Engineer: An exposed phenylalanine sits on a helix of our target, a DUF2384 domain-containing protein from Hyphomicrobiales, with histidines and charged residues nearby. A 63-residue minibinder is designed against that surface.

The target sequence is: MKTLLNRLSIATGIGDNAPDEPGARVGYRLARMSKAARQRAEALRRIAIEDLGSSERADRWLSERVPFLGHRRPIDMMHTRKGTAAVEHTLFNMRHGIYS

The starting binder is: MTKEEVLEIFSRIFGGEFAFERFRERLERATSEAEEEVVIDGMRKYATEEAPNEEKRRLAERL

Predicted starting complex, target first:
């Protein structure tokens, strides 16, 4: 049984020891997700790879703090279904024209 | 709700718009049930956030 403190730490990213390198941070977070959450997060990562052009660019974006997400890192909120949908919405808007 | 039902309602809200074709393409290109779920969840959130009027917001609530 996962503790509430573990869930809150993952959700906020505060006080975690996740690596700074983007690909390593993404891997670190994915390894700590439930199977269902990891499947969703990996699916969204694939979409981000298509949108951003490479796995390196996708992992960089997923590990940077994003103002539209309350200055959270996308990967730190993708353990939940709602968090994954929020990241997807932000990626869509960024990719498809709010900034043209 | 099936992906076909989701797509039908989504098309009533955003048919003819850029966003509809992008989400339709993502749904067609999905390679797994997990990816379909992610795309559908994105469509629900987009409809909730971006529906252009009250009538379309009521349709979005059905998703």
């Amino acid at each position: 049984m996962k503790t509430l403190l573990n869930r809150l730490s993952i959700a906020t990213g505060i006080g975690d020891n996740a690596p700074d390198e983007p690909g390593a941070r993404v891997g670190y977070r994915l390894a700590r997700m439930s199977k269902a959450a990891r499947q969703r997060a990996e699916a969204l990562r694939r979409i981000a790879i298509e949108d951003l052009g490479s796995s390196e660019r996708a992992d960089r974006w997923l590990s940077e703090r994003v103002p539209f997400l309350g200055h959270r890192r996308p990967i730190d909120m993708m353990h939940t279904r709602k968090g994954t949908a929020a990241v997807e919405h932000t990626l869509f808007n960024m990719r498809h024209g709010i900034y043209s | 709700m099936t992906k076909e039902e989701v797509l039908e309602i989504f098309s009533r809200i955003f048919g003819g718009e850029f966003a509809f074709e992008r989400f339709r393409e993502r749904l067609e290109r999905a390679t797994s049930e997990a990816e379909e779920e992610v795309v559908i969840d994105g469509m629900r959130k987009y409809a909730t956030e971006e529906a252009p009027n009250e009538e379309k917001r009521r349709l979005a609530e059905r998703l």

How do they meet?

Analyst: The binder's second helix covers the target's Phe92 and His96 and forms salt bridges with its acidic residues. The third runs past the target's Arg40, Arg81 and His89. Every structure and every change in binding here comes from computation, not measurement.

Engineer: How would you describe the impact of Phe23Leu with Arg44Gln?

Analyst: Strongly negative, the prediction says. On the binder's second helix, Leu23 still touches the target's Phe92, though it gives up an aromatic ring. On the third, Gln44 removes a positive charge near the target's Arg81 but makes no stable contact. The lost ring is a plausible cause, but neither mutation is isolated.

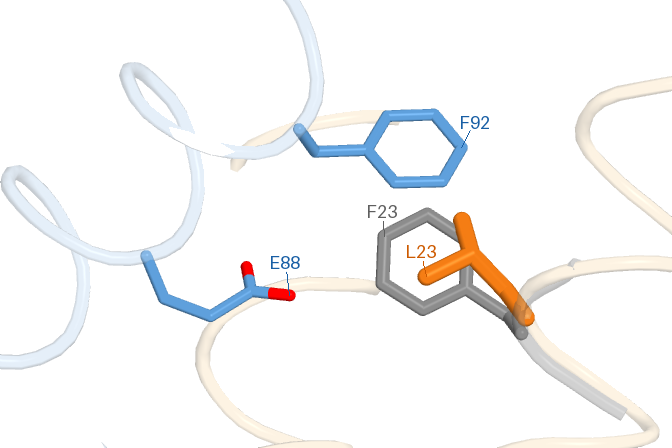
Phe23Leu is shown by the target's Glu88 and Phe92, with the old side chain gray, the new one orange and target residues blue. Throughout, dashed lines are the polar contacts of just the one model drawn; the text counts only contacts that most of the models share.

Engineer: Is Arg22Leu a favourable change?

Analyst: No, it is predicted to be very unfavourable. Arg22, on the second helix, lies against the target's Phe92 and His96. The mutant cannot be placed reliably, so there are no new contacts to explain the loss.

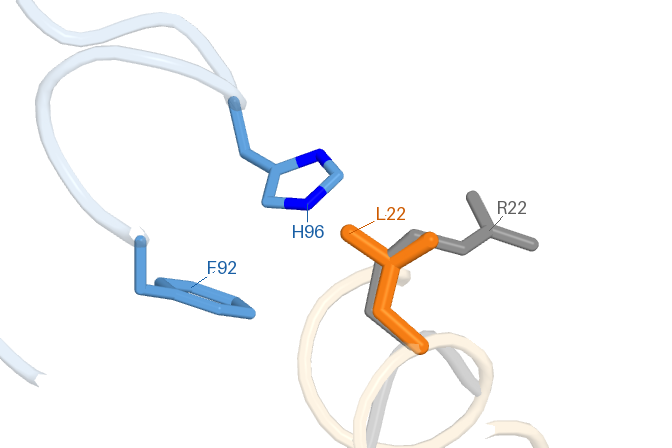
Arg22Leu is overlaid on the parent's pose by the target's Phe92 and His96.

Engineer: Does Val38Trp bind more tightly than the parent sequence?

Analyst: No, predicted binding is far weaker. Val38, on the third helix, nestles against the target's Arg40 and Leu44, while the mutant has no dependable pose. Tryptophan is probably too bulky for that space.

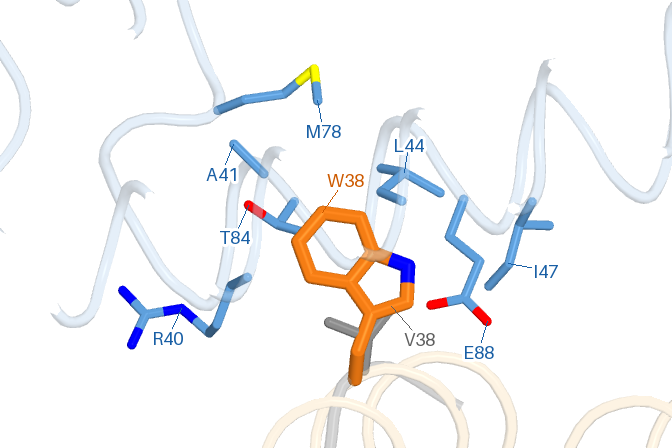
Val38Trp is overlaid on the parent's pose near the target's Arg40, Leu44, Thr84 and Glu88.

Engineer: Phe18Arg with Lys45Val: gain, loss, or wash?

Analyst: A predicted gain, and this becomes the parent sequence. On the second helix, Phe18 rested on the target's His96, which Arg18 only grazes. On the third, Lys45 spanned the target's Ala85, Ala86 and His89, and Val45 keeps just His89. The binder's Tyr46 also leaves that histidine. Thinner contacts don't explain a gain, and neither mutation can take the credit alone.

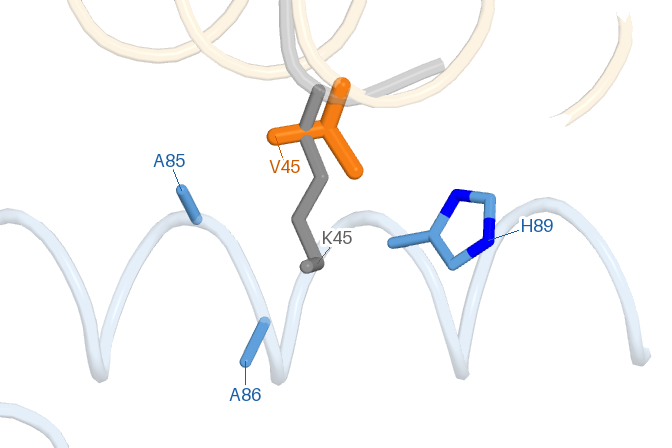
Lys45Val is shown by the target's Ala85, Ala86 and His89.

Engineer: Would you expect Arg26His with Arg44Ile to help engage the target?

Analyst: No, it is expected to hinder engagement. Arg26, on the second helix, touches the target's Ile47 and forms salt bridges with Asp51 and Glu88. His26 keeps Ile47, reaches Phe92 and hydrogen-bonds to the target's Glu50 and Asp51, but the salt bridges go. Ile44 finds no lasting partner. Despite new contacts elsewhere, the binder's Ala19 and Tyr46 leave Phe92. This acidic patch may prefer a full positive charge.

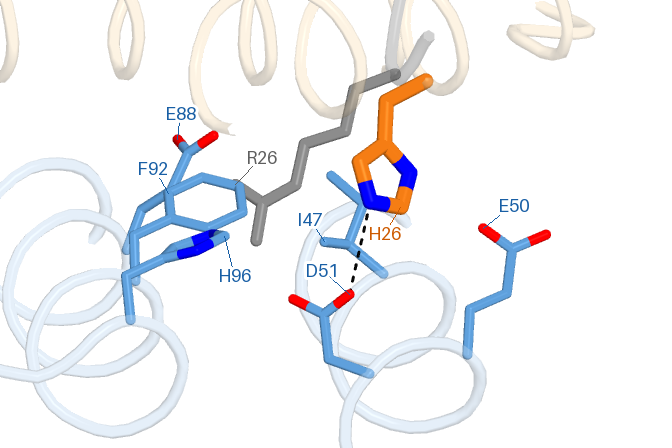
Arg26His is shown among the target's Ile47, Glu50, Asp51, Glu88 and Phe92.

Engineer: What is the impact of Gly42Asn?

Analyst: Strongly negative, most likely. Gly42, on the third helix, just brushes the target's Glu88. Asn42 packs against it and adds a hydrogen bond, but the binder's Arg26 loses the target's Ile47. A side chain here may shift the helices at a cost the new bond cannot repay.

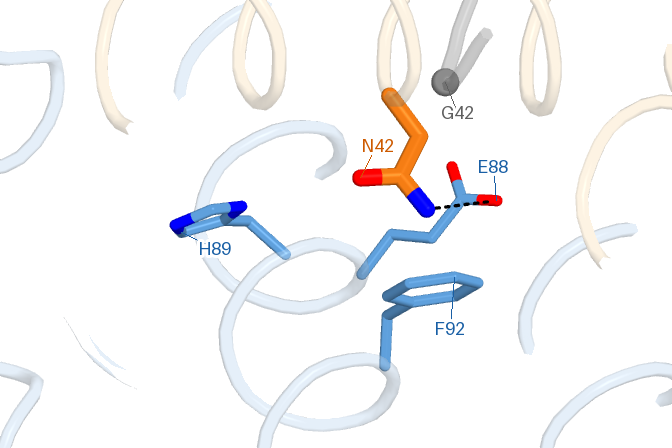
Gly42Asn is shown by the target's Glu88, His89 and Phe92.

Engineer: Is Tyr46Ser favourable?

Analyst: No, it is computed to be highly unfavourable. Tyr46, on the third helix, leans on the target's Phe92, and with serine the binder has no trustworthy placement. Serine is presumably too small and polar to cover that ring.

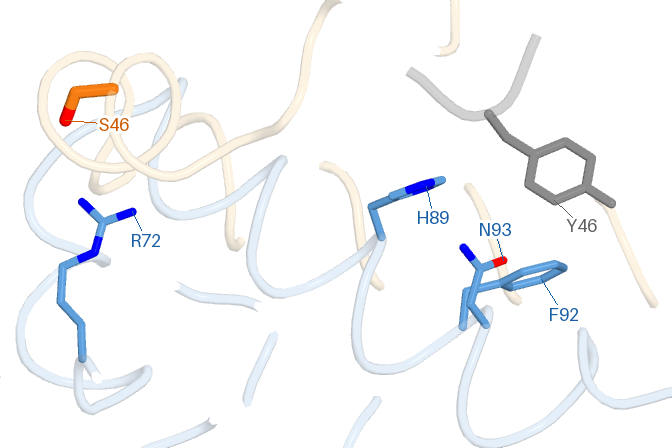
Tyr46Ser is overlaid on the parent's pose near the target's His89, Phe92 and Asn93.

Engineer: Does Phe23Tyr with Arg29Lys bind more tightly than the parent sequence?

Analyst: Yes, it is predicted to, and both mutations carry forward. Tyr23 keeps the contact with the target's Phe92, and adds packing and a hydrogen bond to Glu88. Lys29, further along the second helix, preserves the salt bridge to the target's Glu50. The binder's Val38 also gains the target's Thr84 and Glu88, and Val45 gains Ala85. The tyrosine hydroxyl is an attractive explanation, though it isn't tested alone.

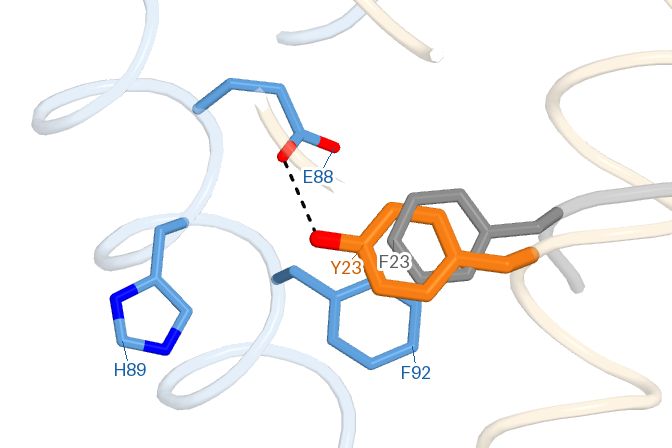
Phe23Tyr is shown by the target's Glu88, His89 and Phe92.

Engineer: Lys29Arg with Asp41Glu: gain, loss, or wash?

Analyst: A large predicted loss. Arg29 still pairs with the target's Glu50. On the third helix, Asp41 touched the target's Ala85 and formed a salt bridge with Arg81, whereas Glu41 merely skims Ala85. The binder's Glu37 loses its bridge to Arg81 too, and Val38 leaves the target's Glu88. That points to the longer acid fitting poorly despite its unchanged charge.

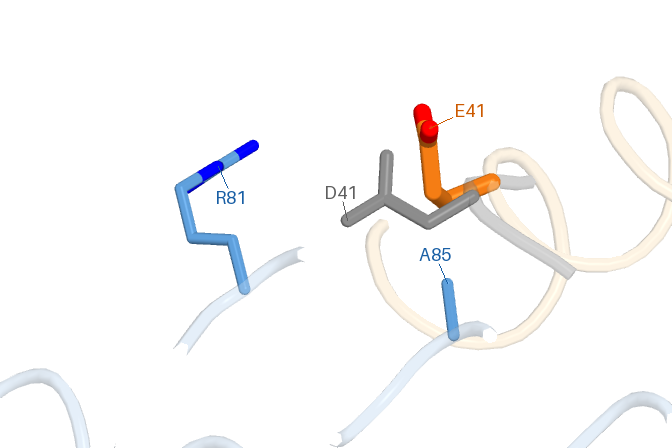
Asp41Glu is shown by the target's Arg81 and Ala85.

Engineer: Should Asp41Glu with Gly42Gln help engagement?

Analyst: No, it is expected to hinder it severely. The parent's Asp41 holds the target's Arg81, and Gly42 sits lightly by Ala85 and Glu88. The mutant yields no reliable complex. Both positions grow, so crowding is plausible, but I can't divide the blame.

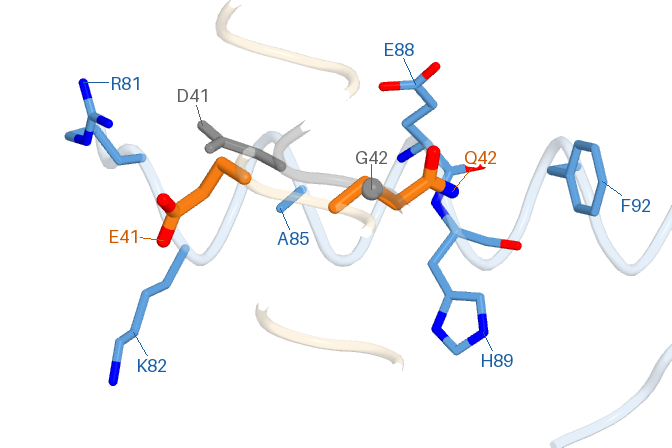
Gly42Gln and Asp41Glu are shown near the target's Arg81, Ala85, Glu88 and His89.

Engineer: How would you describe the impact of Arg18Asn with Gly42Arg?

Analyst: Very negative, by prediction. The parent's Arg18 only grazes the target's His96, and Gly42 has the lightest contact with Ala85 and Glu88. The mutant's position is uncertain. Arginine might seem a match for Glu88, but every mutant with a side chain at binder position 42 fares badly, suggesting there is little room.

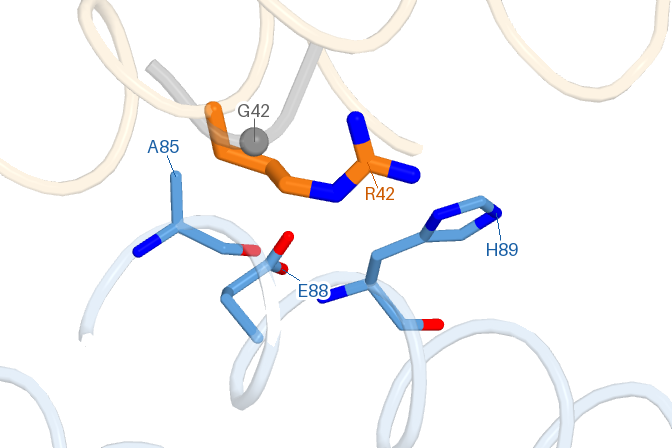
Gly42Arg is shown by the target's Ala85, Glu88 and His89.

Engineer: Is Val45Arg with Glu50Gln a favourable change?

Analyst: No, it is modelled as unfavourable. Both are on the third helix. Arg45 keeps the target's His89 and trades Ala85 for Ala86, while Gln50 drops the hydrogen bond to the target's Ser100. The binder's Arg26 gains the target's Phe92, but Glu35, Val38 and Asp41 lose packing against the target's Ile47, Glu88 and Arg81, respectively. A long, charged side chain at position 45 may unsettle this helix.

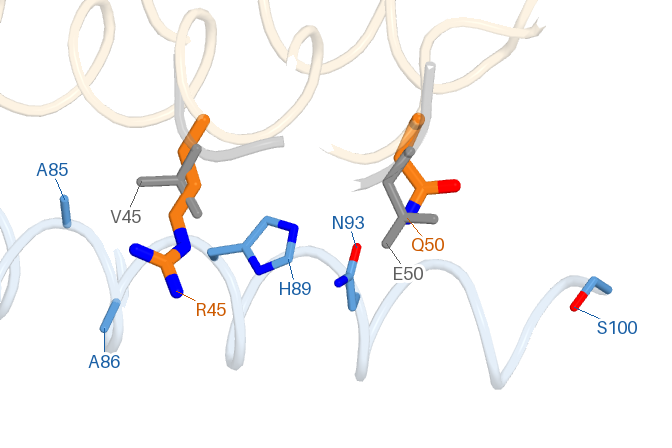
Val45Arg and Glu50Gln are shown near the target's Ala85, Ala86, His89 and Ser100.

Engineer: Does Glu50Leu bind more tightly than the parent sequence?

Analyst: No, predicted binding is essentially unchanged, and the parent stays. The hydrogen bond to the target's Ser100 disappears, Leu50 finds no regular partner, and the binder's Glu49 leaves the target's His89. Those contacts seem dispensable, which makes Val45Arg the likelier source of the previous loss.

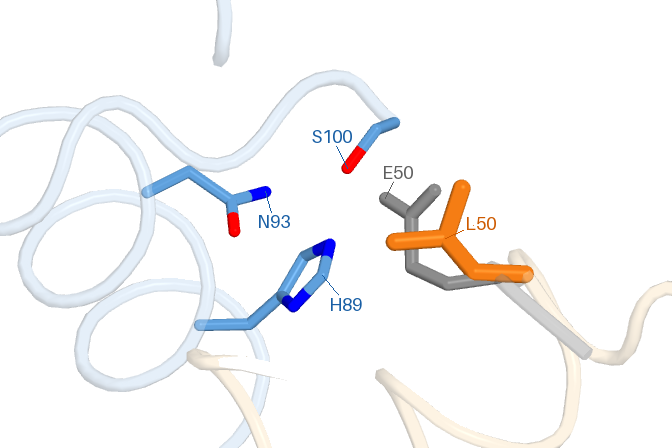
Glu50Leu is shown near the target's His89, Asn93 and Ser100.

Engineer: Ala19Leu: gain, loss, or wash?

Analyst: A heavy loss, as modelled. At this second-helix position, alanine and leucine both touch the target's Phe92, so the contacts don't explain it. The larger side chain may crowd the groups around that ring.

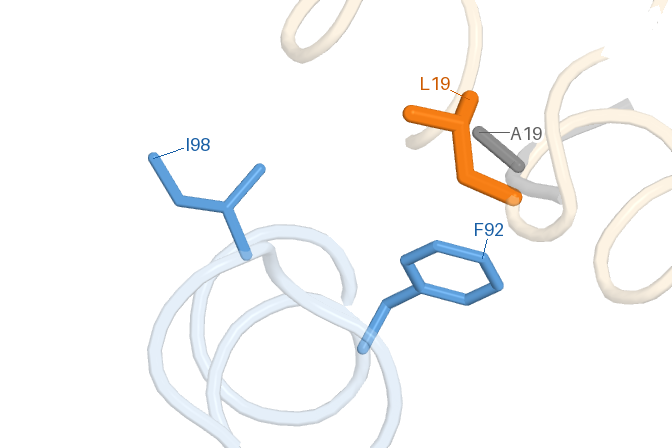
Ala19Leu is shown by the target's Phe92 and Ile98.

Engineer: Would you expect Val38Arg with Glu49Gln to help?

Analyst: No, it is predicted to hinder engagement greatly. On the third helix, the parent's Val38 fits among the target's Arg40, Leu44, Thr84 and Glu88, and Glu49 touches His89. The mutant has no credible pose. As with tryptophan, excess size at position 38 is a likely problem, though Gln49 may contribute.

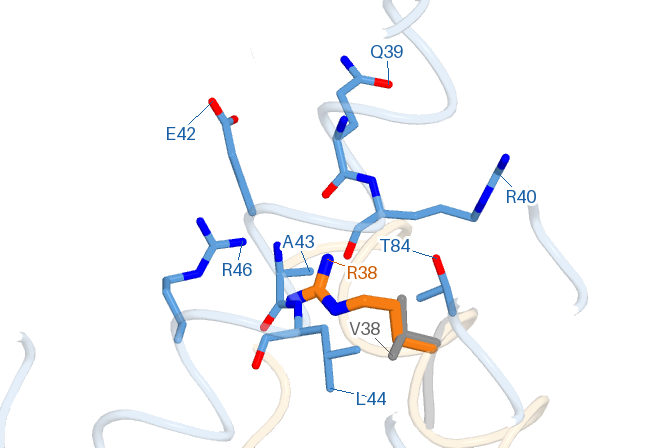
Val38Arg is overlaid on the parent's pose near the target's Arg40, Leu44 and Thr84.

Engineer: What is the impact of Ala19Leu with Tyr46Phe?

Analyst: Negative, most likely. Leu19 again touches the target's Phe92. Phe46 keeps the tyrosine's contacts with the target's His89 and Phe92 but loses Ile98, and the binder's Arg18 gains a hydrogen bond to the target's His96 backbone. The setback is smaller than with Ala19Leu alone, so removing the hydroxyl may partly accommodate the leucine.

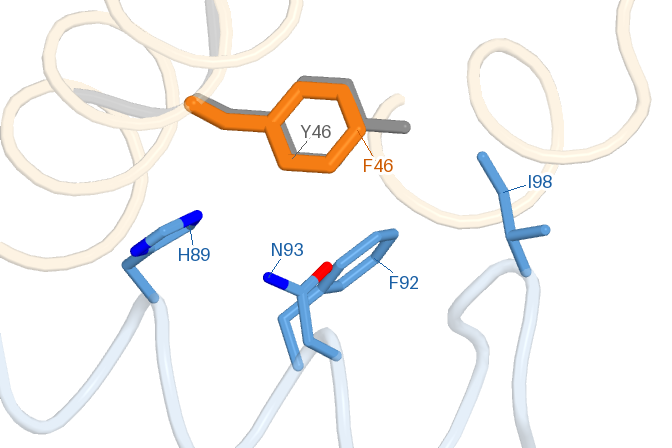
Tyr46Phe is shown among the target's His89, Phe92, Asn93 and Ile98.

Engineer: Is Arg22Leu favourable on the current parent sequence?

Analyst: Yes, it is predicted to be favourable, and it is kept. Leu22 lies against the target's Phe92 and His96 as arginine did, and an uncharged, hydrophobic side chain plausibly suits those rings. Yet the same mutation did far worse on the starting binder. Its value seems to depend on the changes since then at binder positions 18, 23, 29 and 45, though which of them matters is unresolved.

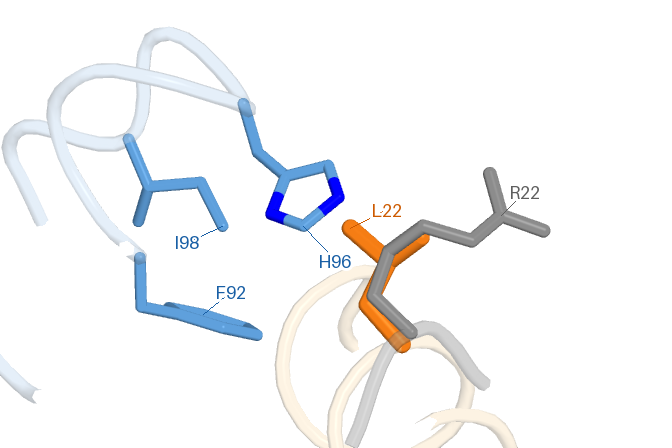
Arg22Leu is shown by the target's Phe92, His96 and Ile98.

Engineer: Which design comes out best overall?

Analyst: That last mutant, carrying Phe18Arg, Arg22Leu, Phe23Tyr, Arg29Lys and Lys45Val. Its interface is confidently modelled, and its predicted binding is far better than the starting binder's.

Its sequence is: MTKEEVLEIFSRIFGGERAFELYRERLEKATSEAEEEVVIDGMRVYATEEAPNEEKRRLAERL

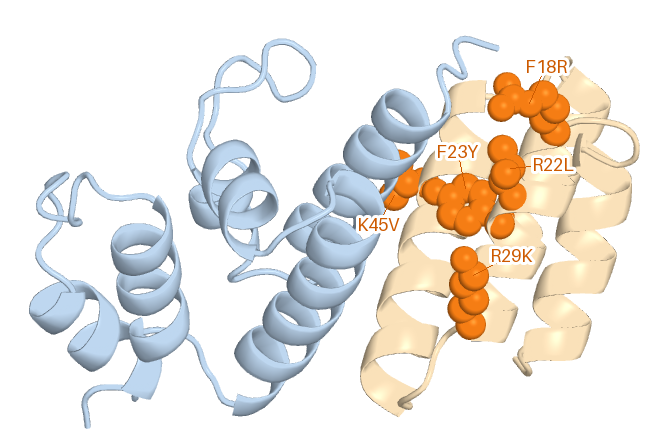
The final complex is shown with the target pale blue, the binder pale orange and the side chains that differ from the start as orange spheres.

Engineer: So what does this target want from a binder?

Analyst: The predictions favor covering the target's Phe92 with aromatic side chains at binder positions 23 and 46 and, in the final setting, leucine at 22. Tyrosine at 23 also hydrogen-bonds to the target's Glu88. Charges should complement the surface: the binder's Arg26 meets the target's Asp51 and Glu88, its Lys29 meets the target's Glu50, and its Glu37 and short Asp41 meet the target's Arg81.

Close approaches appear to need small binder residues: alanine at 19, valine at 38 and 45, and glycine at 42. Binder position 50 looks more tolerant. The predictions argue against adding bulk at those close spots, lengthening the acid at 41, removing the charge at 26 or giving up the rings at 23 and 46, even when the replacement offers a new hydrogen bond.